# A nanobody against a Xanthomonadaceae helix-turn-helix protein

The surface that this nanobody covered on its target, a helix-turn-helix protein from Xanthomonadaceae, was made of several helices and their connecting loops. It mixed acidic and basic side chains with nonpolar patches and exposed backbone.

Target sequence: MEVSNTGARIRAARKELAMSQEHLSKRLGIHRATLGRWESDPSFVPSLDHLLALSHELDVGVAWLVGRNEQQATSAATRPNTRHELEERLMSVSKHVPVSVLVNVVTLLESATVYLDA

Starting nanobody: QVQLVESVGGLVQPGDSLRLSCAASGPNPDLSLTAWFRQVPGKEREFVSHIKLSGSIDYADSVEGRFTISRDSAKRTVYLQMNTLAPEDTAAYYCAARGALGVYGYEGIGKMSWGQGTLVTVSS

Folding the sequences together gives this model.
Amino acid sequence: MEVSNTGARIRAARKELAMSQEHLSKRLGIHRATLGRWESDPSFVPSLDHLLALSHELDVGVAWLVGRNEQQATSAATRPNTRHELEERLMSVSKHVPVSVLVNVVTLLESATVYLDA
Amino acid sequence: QVQLVESVGGLVQPGDSLRLSCAASGPNPDLSLTAWFRQVPGKEREFVSHIKLSGSIDYADSVEGRFTISRDSAKRTVYLQMNTLAPEDTAAYYCAARGALGVYGYEGIGKMSWGQGTLVTVSS
């Protein structure tokens, strides 16, 4: 398993953006030392709130951060590649999920639109 | 694959302004994450600014308040307006982009597309 822990993935994503630990930790509202420990501890996984913040600041997927990789993408042939395909997939999948899940998804999307308008 | 071409940089005086542009071409030019970096010879590449997938903007502390990143989706172009330039801003400037699908999936970090770089020199 090459990149198998969340800390290493955080570091890789941060370095891809040439971003210092000081800069990223400031954006996350945590101490730089805390981020340093996250990146160096092979068994640590940040809270969901921190994973969402990392996903936002580094523009990487939460699933990837927690160790989901290409091996779990055996259905990659059906994965949407364009915005239009992604929107179509969203509508198709939404027909089969419980309403409680839909509420969370809609809430997330609405929050994102407010954030982008700000 | 997306191709990125930066505008020509230049030689300027301290206090001057310069605007860099970066045009994207190629198939599926989704420029959801777009960024500028710079590199002084002999030093590591430095983060300058990026527009996140959300549309939110981040700047390095050293340029915040002086530089402005922007995007014109219709022209598929990203800009970096650099004001109040100082000799320490002398560097090769690179634009980079990553599509939205590279962020969400199991593709990992996503593959950044990079421009070839353009030199900005602020005389000392």

Both chains are numbered sequentially, without an antibody numbering scheme. All structures and effects on binding described here were computed, so they are plausible estimates and not measurements. Each step edited the parent, meaning the best design up to that point.

## Step 1: N28→F/R98→Y

N28 in CDR1 grazed the target's N81 and T82, while R98 in CDR3 hydrogen-bonded to the backbone of target L58 and D59. The variant was a far poorer predicted binder, with no reliable pose. Tyrosine cannot reproduce arginine's fan of hydrogen-bond donors, a plausible cause, although F28 may have contributed.

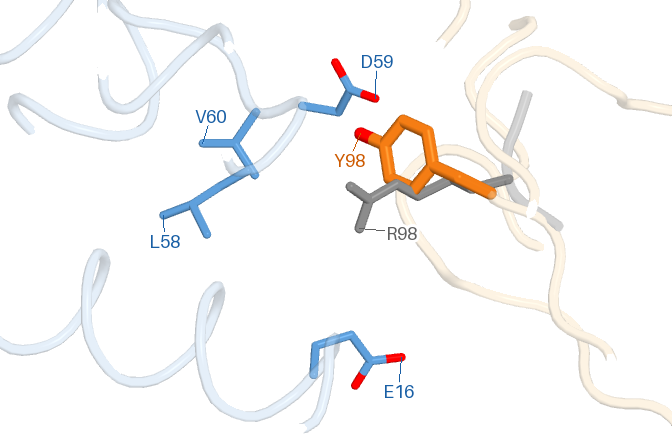
R98→Y laid onto the parent's pose near target L58 and D59, with the old side chain gray, the new one orange and target residues blue. Each close-up shows one of several predicted models, with close polar atoms joined by dashes; the description keeps to bonds found in a majority of the models.

## Step 2: L53→M/L101→M

L53 in CDR2 made a backbone hydrogen bond to target D59, and L101 in CDR3 rested against target N81. The pair underperformed in silico and could not be placed with confidence. Methionine retains both the backbone groups and the nonpolar character, so the contacts offered no clear explanation.

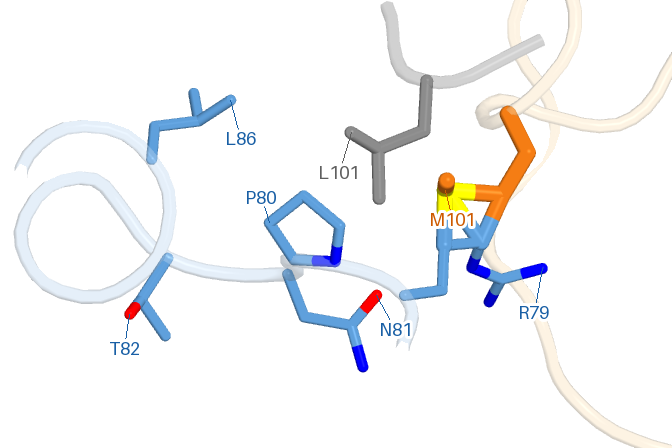
L101→M near target P80, N81 and T82.

## Step 3: I51→V/L101→Q

I51 in CDR2 had no steady target contact, while L101 lay against the polar target residue N81. This variant was predicted to bind better and became the parent. Neither new residue touched the target consistently. Elsewhere, binder D30 and I57 gained hydrogen bonds to target R83 and R27, respectively, and binder K52 traded packing against H56 for D59. The benefit was probably indirect, through the way the loops settled.

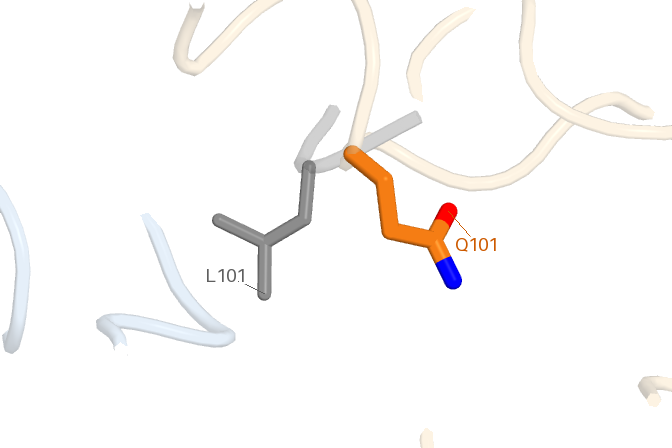
L101→Q, with the old binder laid onto the new pose and no target residue close enough to draw.

## Step 4: I109→P/M112→L

In CDR3, I109 nestled against target A13 and W64, and M112 against E16. The double edit was computed to be favorable and was carried forward. P109 lay against V60 and W64, while L112 kept the E16 contact and added a backbone hydrogen bond to it. Binder S32 and L33 gained hydrogen bonds to D59, though Y104 left target T82 and R83. Proline may have stiffened the loop while offering a compact nonpolar face to the tryptophan.

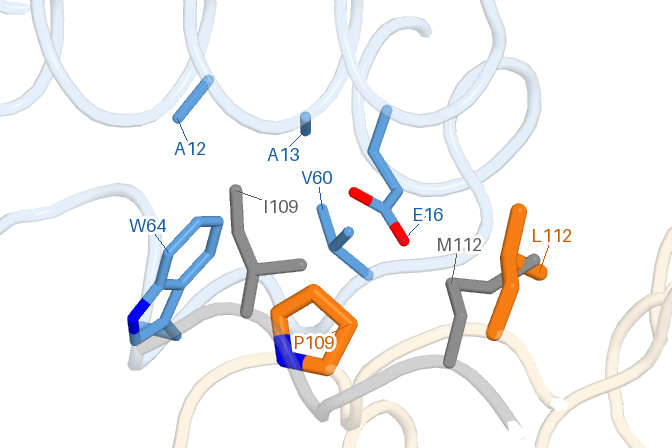
I109→P/M112→L beside target E16, V60 and W64.

## Step 5: S32→K/R98→N

S32 in CDR1 hydrogen-bonded to target D59, and R98 to the backbone of L58 and D59. The variant was predicted to bind much worse. Neither replacement held a steady contact, and the pose shifted, with CDR3 forming backbone bonds to target G61, V62 and A63. Asparagine was probably too short to stand in for arginine, and lysine's charge did not secure a contact with D59.

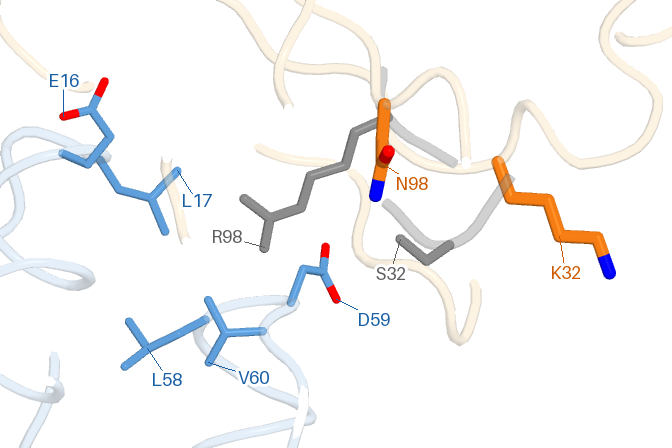
S32→K/R98→N near target L58, D59 and V60.

## Step 6: L33→V/D58→R

L33 in CDR1 touched target L17 and D59, bonding to the latter through its backbone. D58 in CDR2 hydrogen-bonded to target H23 and formed a salt bridge with R27. These edits were computed to be strongly unfavorable. V33 retained only L17, and R58 reached toward the backbone of L17 and A18. Those new bonds apparently could not offset the lost D59 contact and a positive charge placed near R27.

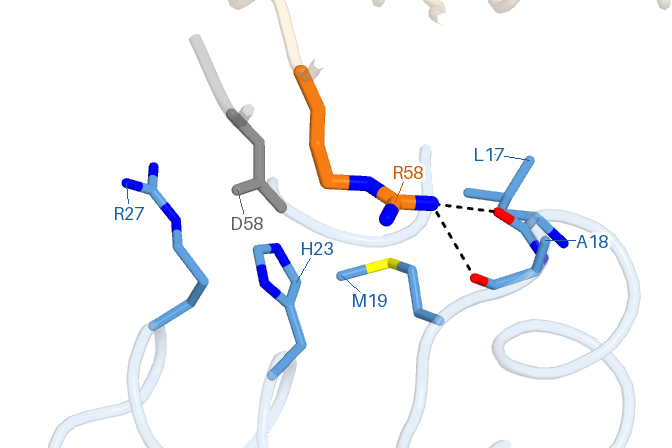
D58→R among target L17, A18, H23 and R27.

## Step 7: S32→Y/K52→R/D58→N

S32 bonded to target D59, K52 in CDR2 bonded to the E57 backbone and touched D59, and D58 engaged H23 and R27. The result was a poorer predicted binder. R52 gained a salt bridge with E57, but Y32 only brushed D59, and N58 held H23 without R27. The new ion pair seemingly did not repay the polar contacts surrendered.

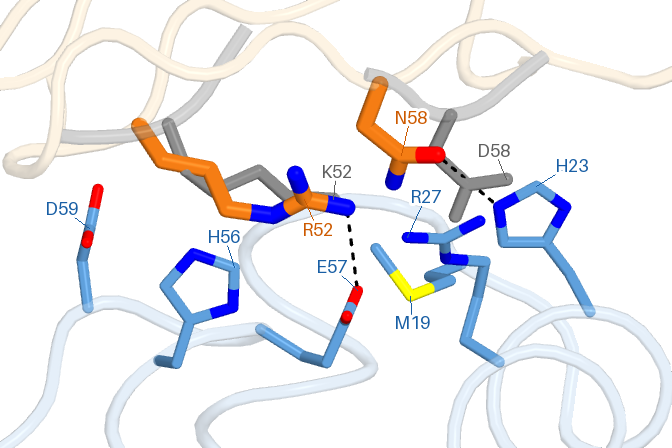
K52→R/D58→N facing target H23, R27, H56 and E57.

## Step 8: S32→P/R98→Y/Y106→R

S32 and R98 both bonded to the target's D59 region, while Y106 in CDR3 leaned on target A63 and R68. The variant underperformed badly in silico, and its placement was uncertain. The edits removed hydrogen-bond donors facing D59 and risked repulsion from R68, and any of these changes could have been responsible.

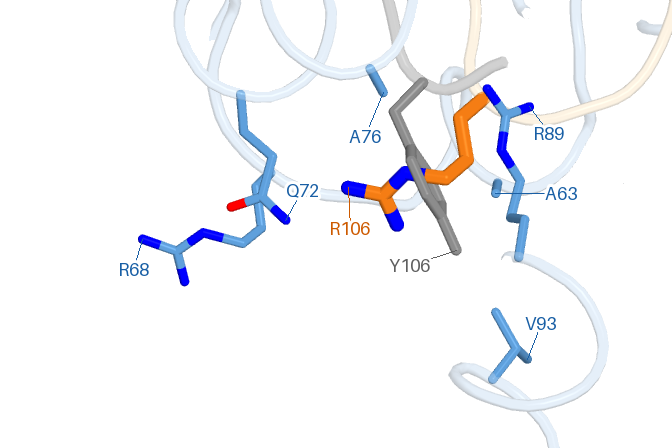
Y106→R near target A63, R68 and Q72.

## Step 9: S56→T/E107→K

S56 in CDR2 hydrogen-bonded to target R27 and touched H56. E107 in CDR3 contacted target A76 and paired with R79. The variant was predicted to bind far worse, and no dependable pose emerged. Reversing the charge opposite R79 was the likelier cause, though threonine's added methyl group was not tested alone.

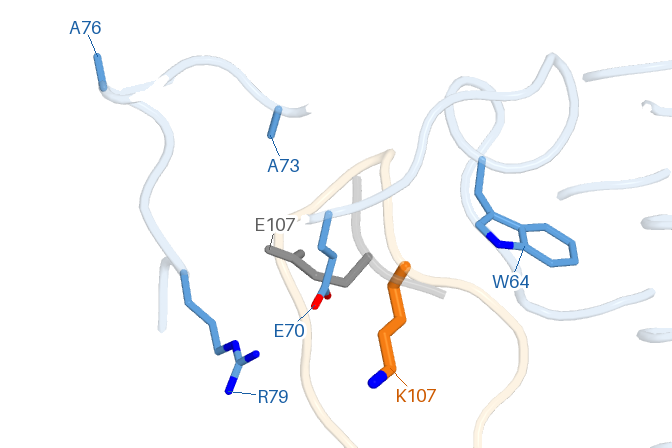
E107→K near target A76 and R79.

## Step 10: L33→I/S56→N

L33 spanned target L17 and D59, and S56 sat between target R27 and H56. Modest as they looked, the edits were computed to be highly unfavorable. N56 hydrogen-bonded to both of its neighbors, but I33 lost D59, and binder H50 lost L17 and M19. Isoleucine, like valine earlier, branches next to the backbone, which may fit this position poorly.

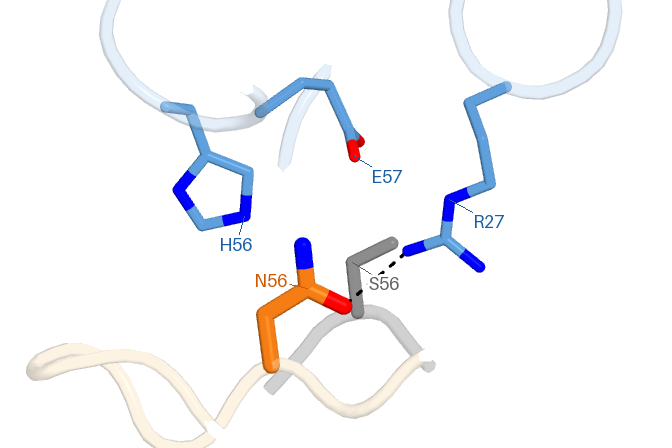
S56→N beside target R27, H56 and E57.

## Step 11: S54→G/D58→N/G108→L

S54 in CDR2 hydrogen-bonded to target H56, D58 paired with R27, and G108 in CDR3 skimmed W64. This combination was a much poorer predicted binder. G54 lost its contact, and N58 hydrogen-bonded to H23, R27 and E57 but could form no salt bridge. L108 reached W64 and E70, while the backbone bonds from binder L33 and L53 to D59 disappeared. The added bulk apparently did not compensate for the disturbed polar network.

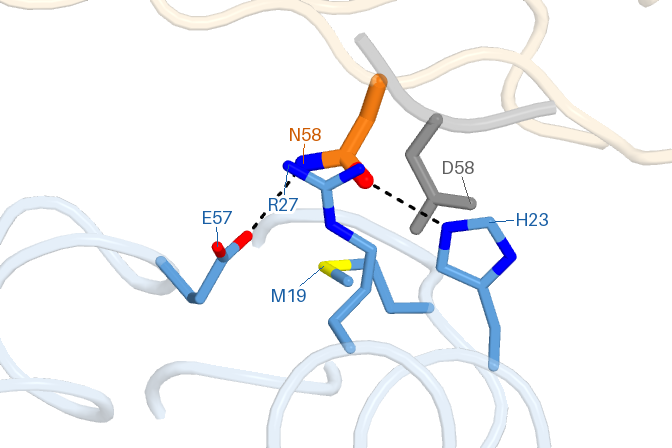
D58→N among target H23, R27 and E57.

## Step 12: S32→G/P109→F

S32 offered its hydroxyl to target D59, and P109 sat against V60 and W64. The pair was predicted to bind worse. F109 kept those partners and extended to A12, A13 and E16, but G32 scarcely met D59, and binder S54 lost its bond to H56. Broader packing may have been outweighed by lost hydrogen bonds or looser loops.

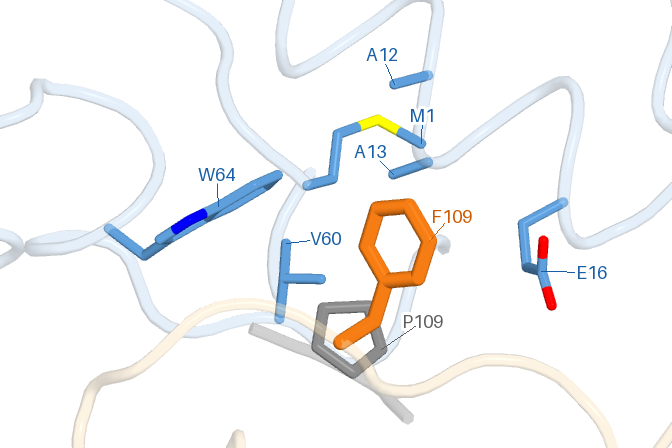
P109→F against target A12, A13, E16, V60 and W64.

## Step 13: I57→Y/R98→E

I57 in CDR2 bonded through its backbone to target R27, and R98 to the backbone of L58 and D59. The variant underperformed severely in silico, without a trustworthy pose. Glutamate would put negative charge beside D59 and could not donate to backbone carbonyls, which makes it the more likely culprit.

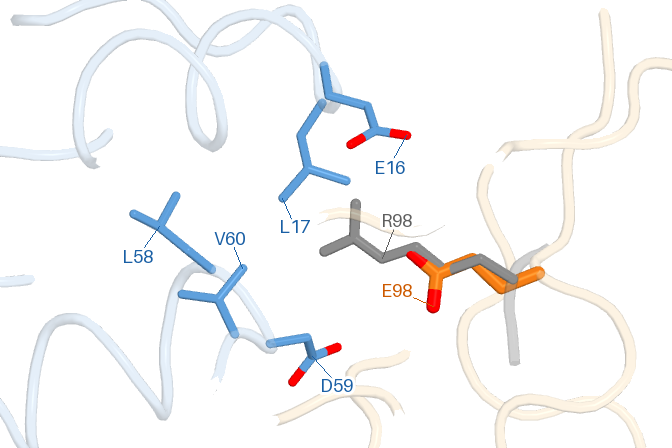
R98→E near target E16, L58 and D59.

## Step 14: N28→T/D30→I/S54→D

N28 and D30 in CDR1 had no steady target contacts in this parent, while S54 hydrogen-bonded to target H56. The triple variant outperformed the parent in silico and replaced it. The pose shifted, with I30 meeting target L116, D54 keeping the H56 bond and T28 remaining free. Binder R98 gained a salt bridge with D59. The new nonpolar contact and ion pair may explain the gain. It came despite the loss of L33's backbone bond to D59 and H50's contacts with L17, so neither appeared indispensable.

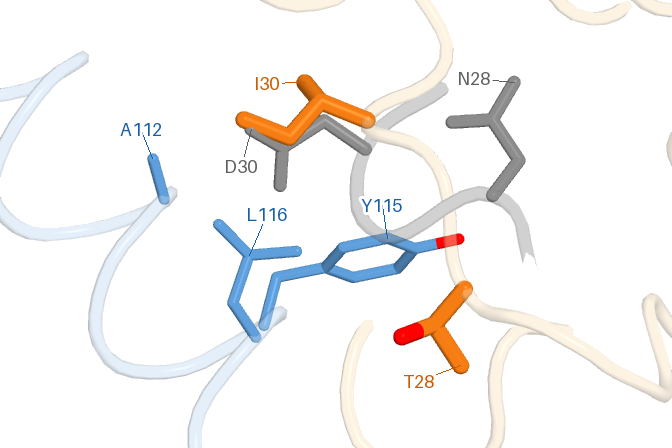
N28→T/D30→I near target A112, Y115 and L116, with the old binder laid onto the new pose.

## Step 15: I57→L/Y106→F

I57 bonded through its backbone to target R27, and Y106 lay against A63, R68 and A73. The variant was predicted to bind about as well as the parent, which was retained. L57 preserved the backbone bond, and F106 touched A63 and N69. The ring thus seemed to matter more than its hydroxyl.

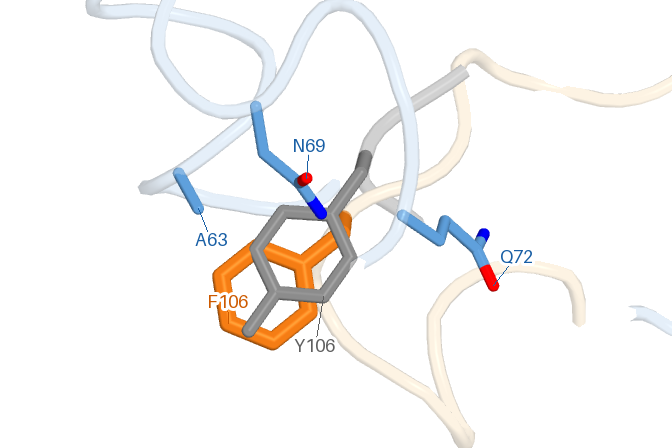
Y106→F near target A63, N69 and Q72, with the old binder laid onto the new pose.

## Step 16: G108→Y/L112→V

G108 lightly touched target W64, while L112 lay against E16 and bonded to it through the backbone. The edits were computed to be very unfavorable, leaving the pose unresolved. As with leucine earlier, a large residue at 108 may have distorted a turn suited to glycine, although V112 could also have disturbed the E16 contact.

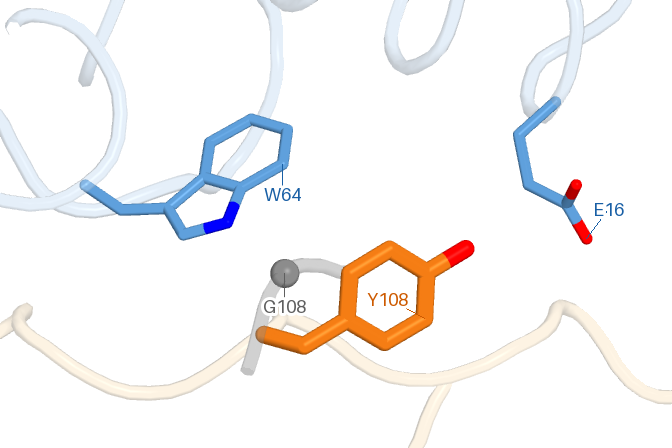
G108→Y near target E16 and W64.

## Step 17: D54→V/Y104→R

D54 hydrogen-bonded to target H56, and Y104 in CDR3 rested on target R79. The variant was a poorer predicted binder. V54 only brushed target H56, L108 and S111, and R104 had no steady partner. Valine lacks a polar group for the histidine, and arginine was probably repelled by R79.

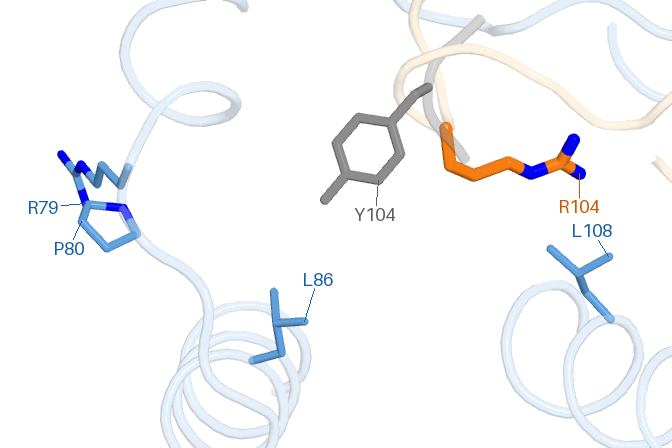
Y104→R near target R79, P80 and L86.

## The resulting design

The best design came from step 14 and carried N28→T/D30→I/I51→V/S54→D/L101→Q/I109→P/M112→L. It was predicted to bind far better than the starting nanobody, with moderate confidence in the modelled interface.

Final sequence: QVQLVESVGGLVQPGDSLRLSCAASGPTPILSLTAWFRQVPGKEREFVSHVKLDGSIDYADSVEGRFTISRDSAKRTVYLQMNTLAPEDTAAYYCAARGAQGVYGYEGPGKLSWGQGTLVTVSS

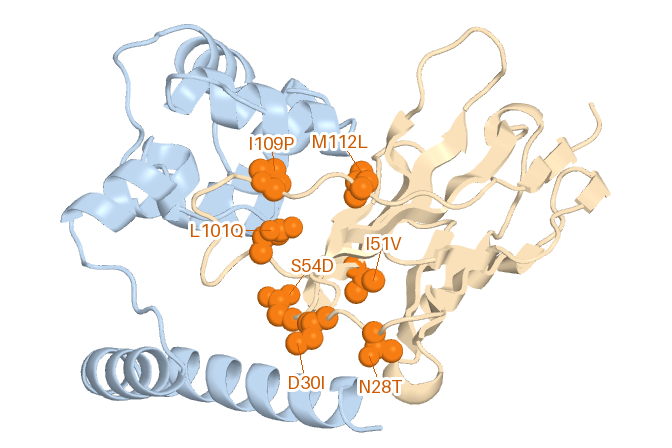
The final complex, with the target pale blue, the binder pale orange and side chains that differ from the start as orange spheres.

## What this target wants from a binder

Because edits always came in groups, preferences at single positions remain inferences. The predictions favored a polar center around target D59, served by binder R98 and the small hydroxyl side chain of S32, with leucine at 33 bridging to L17. Beside it, they favored aspartate at binder 58 for target H23 and R27, and a short polar residue, serine or aspartate, at 54 for H56. In the framework, F37 and F47 covered the target's L17, A18 and H23 patch, and D61 paired with K26, though these were never varied.

Around this center, the predictions favored nonpolar contacts: binder I30 against target L116, P109 against V60 and W64, L112 along E16, and aromatic rings at 104 and 106 against R79 and A63.

They disfavored designs that replaced R98 or S32, removed the charge at 58, put valine or isoleucine at 33, enlarged G108, or introduced positive charge at 104, 106 or 107, near the target's R68 and R79. Extra contacts generally did not help the predicted binding when they came at the expense of the polar center.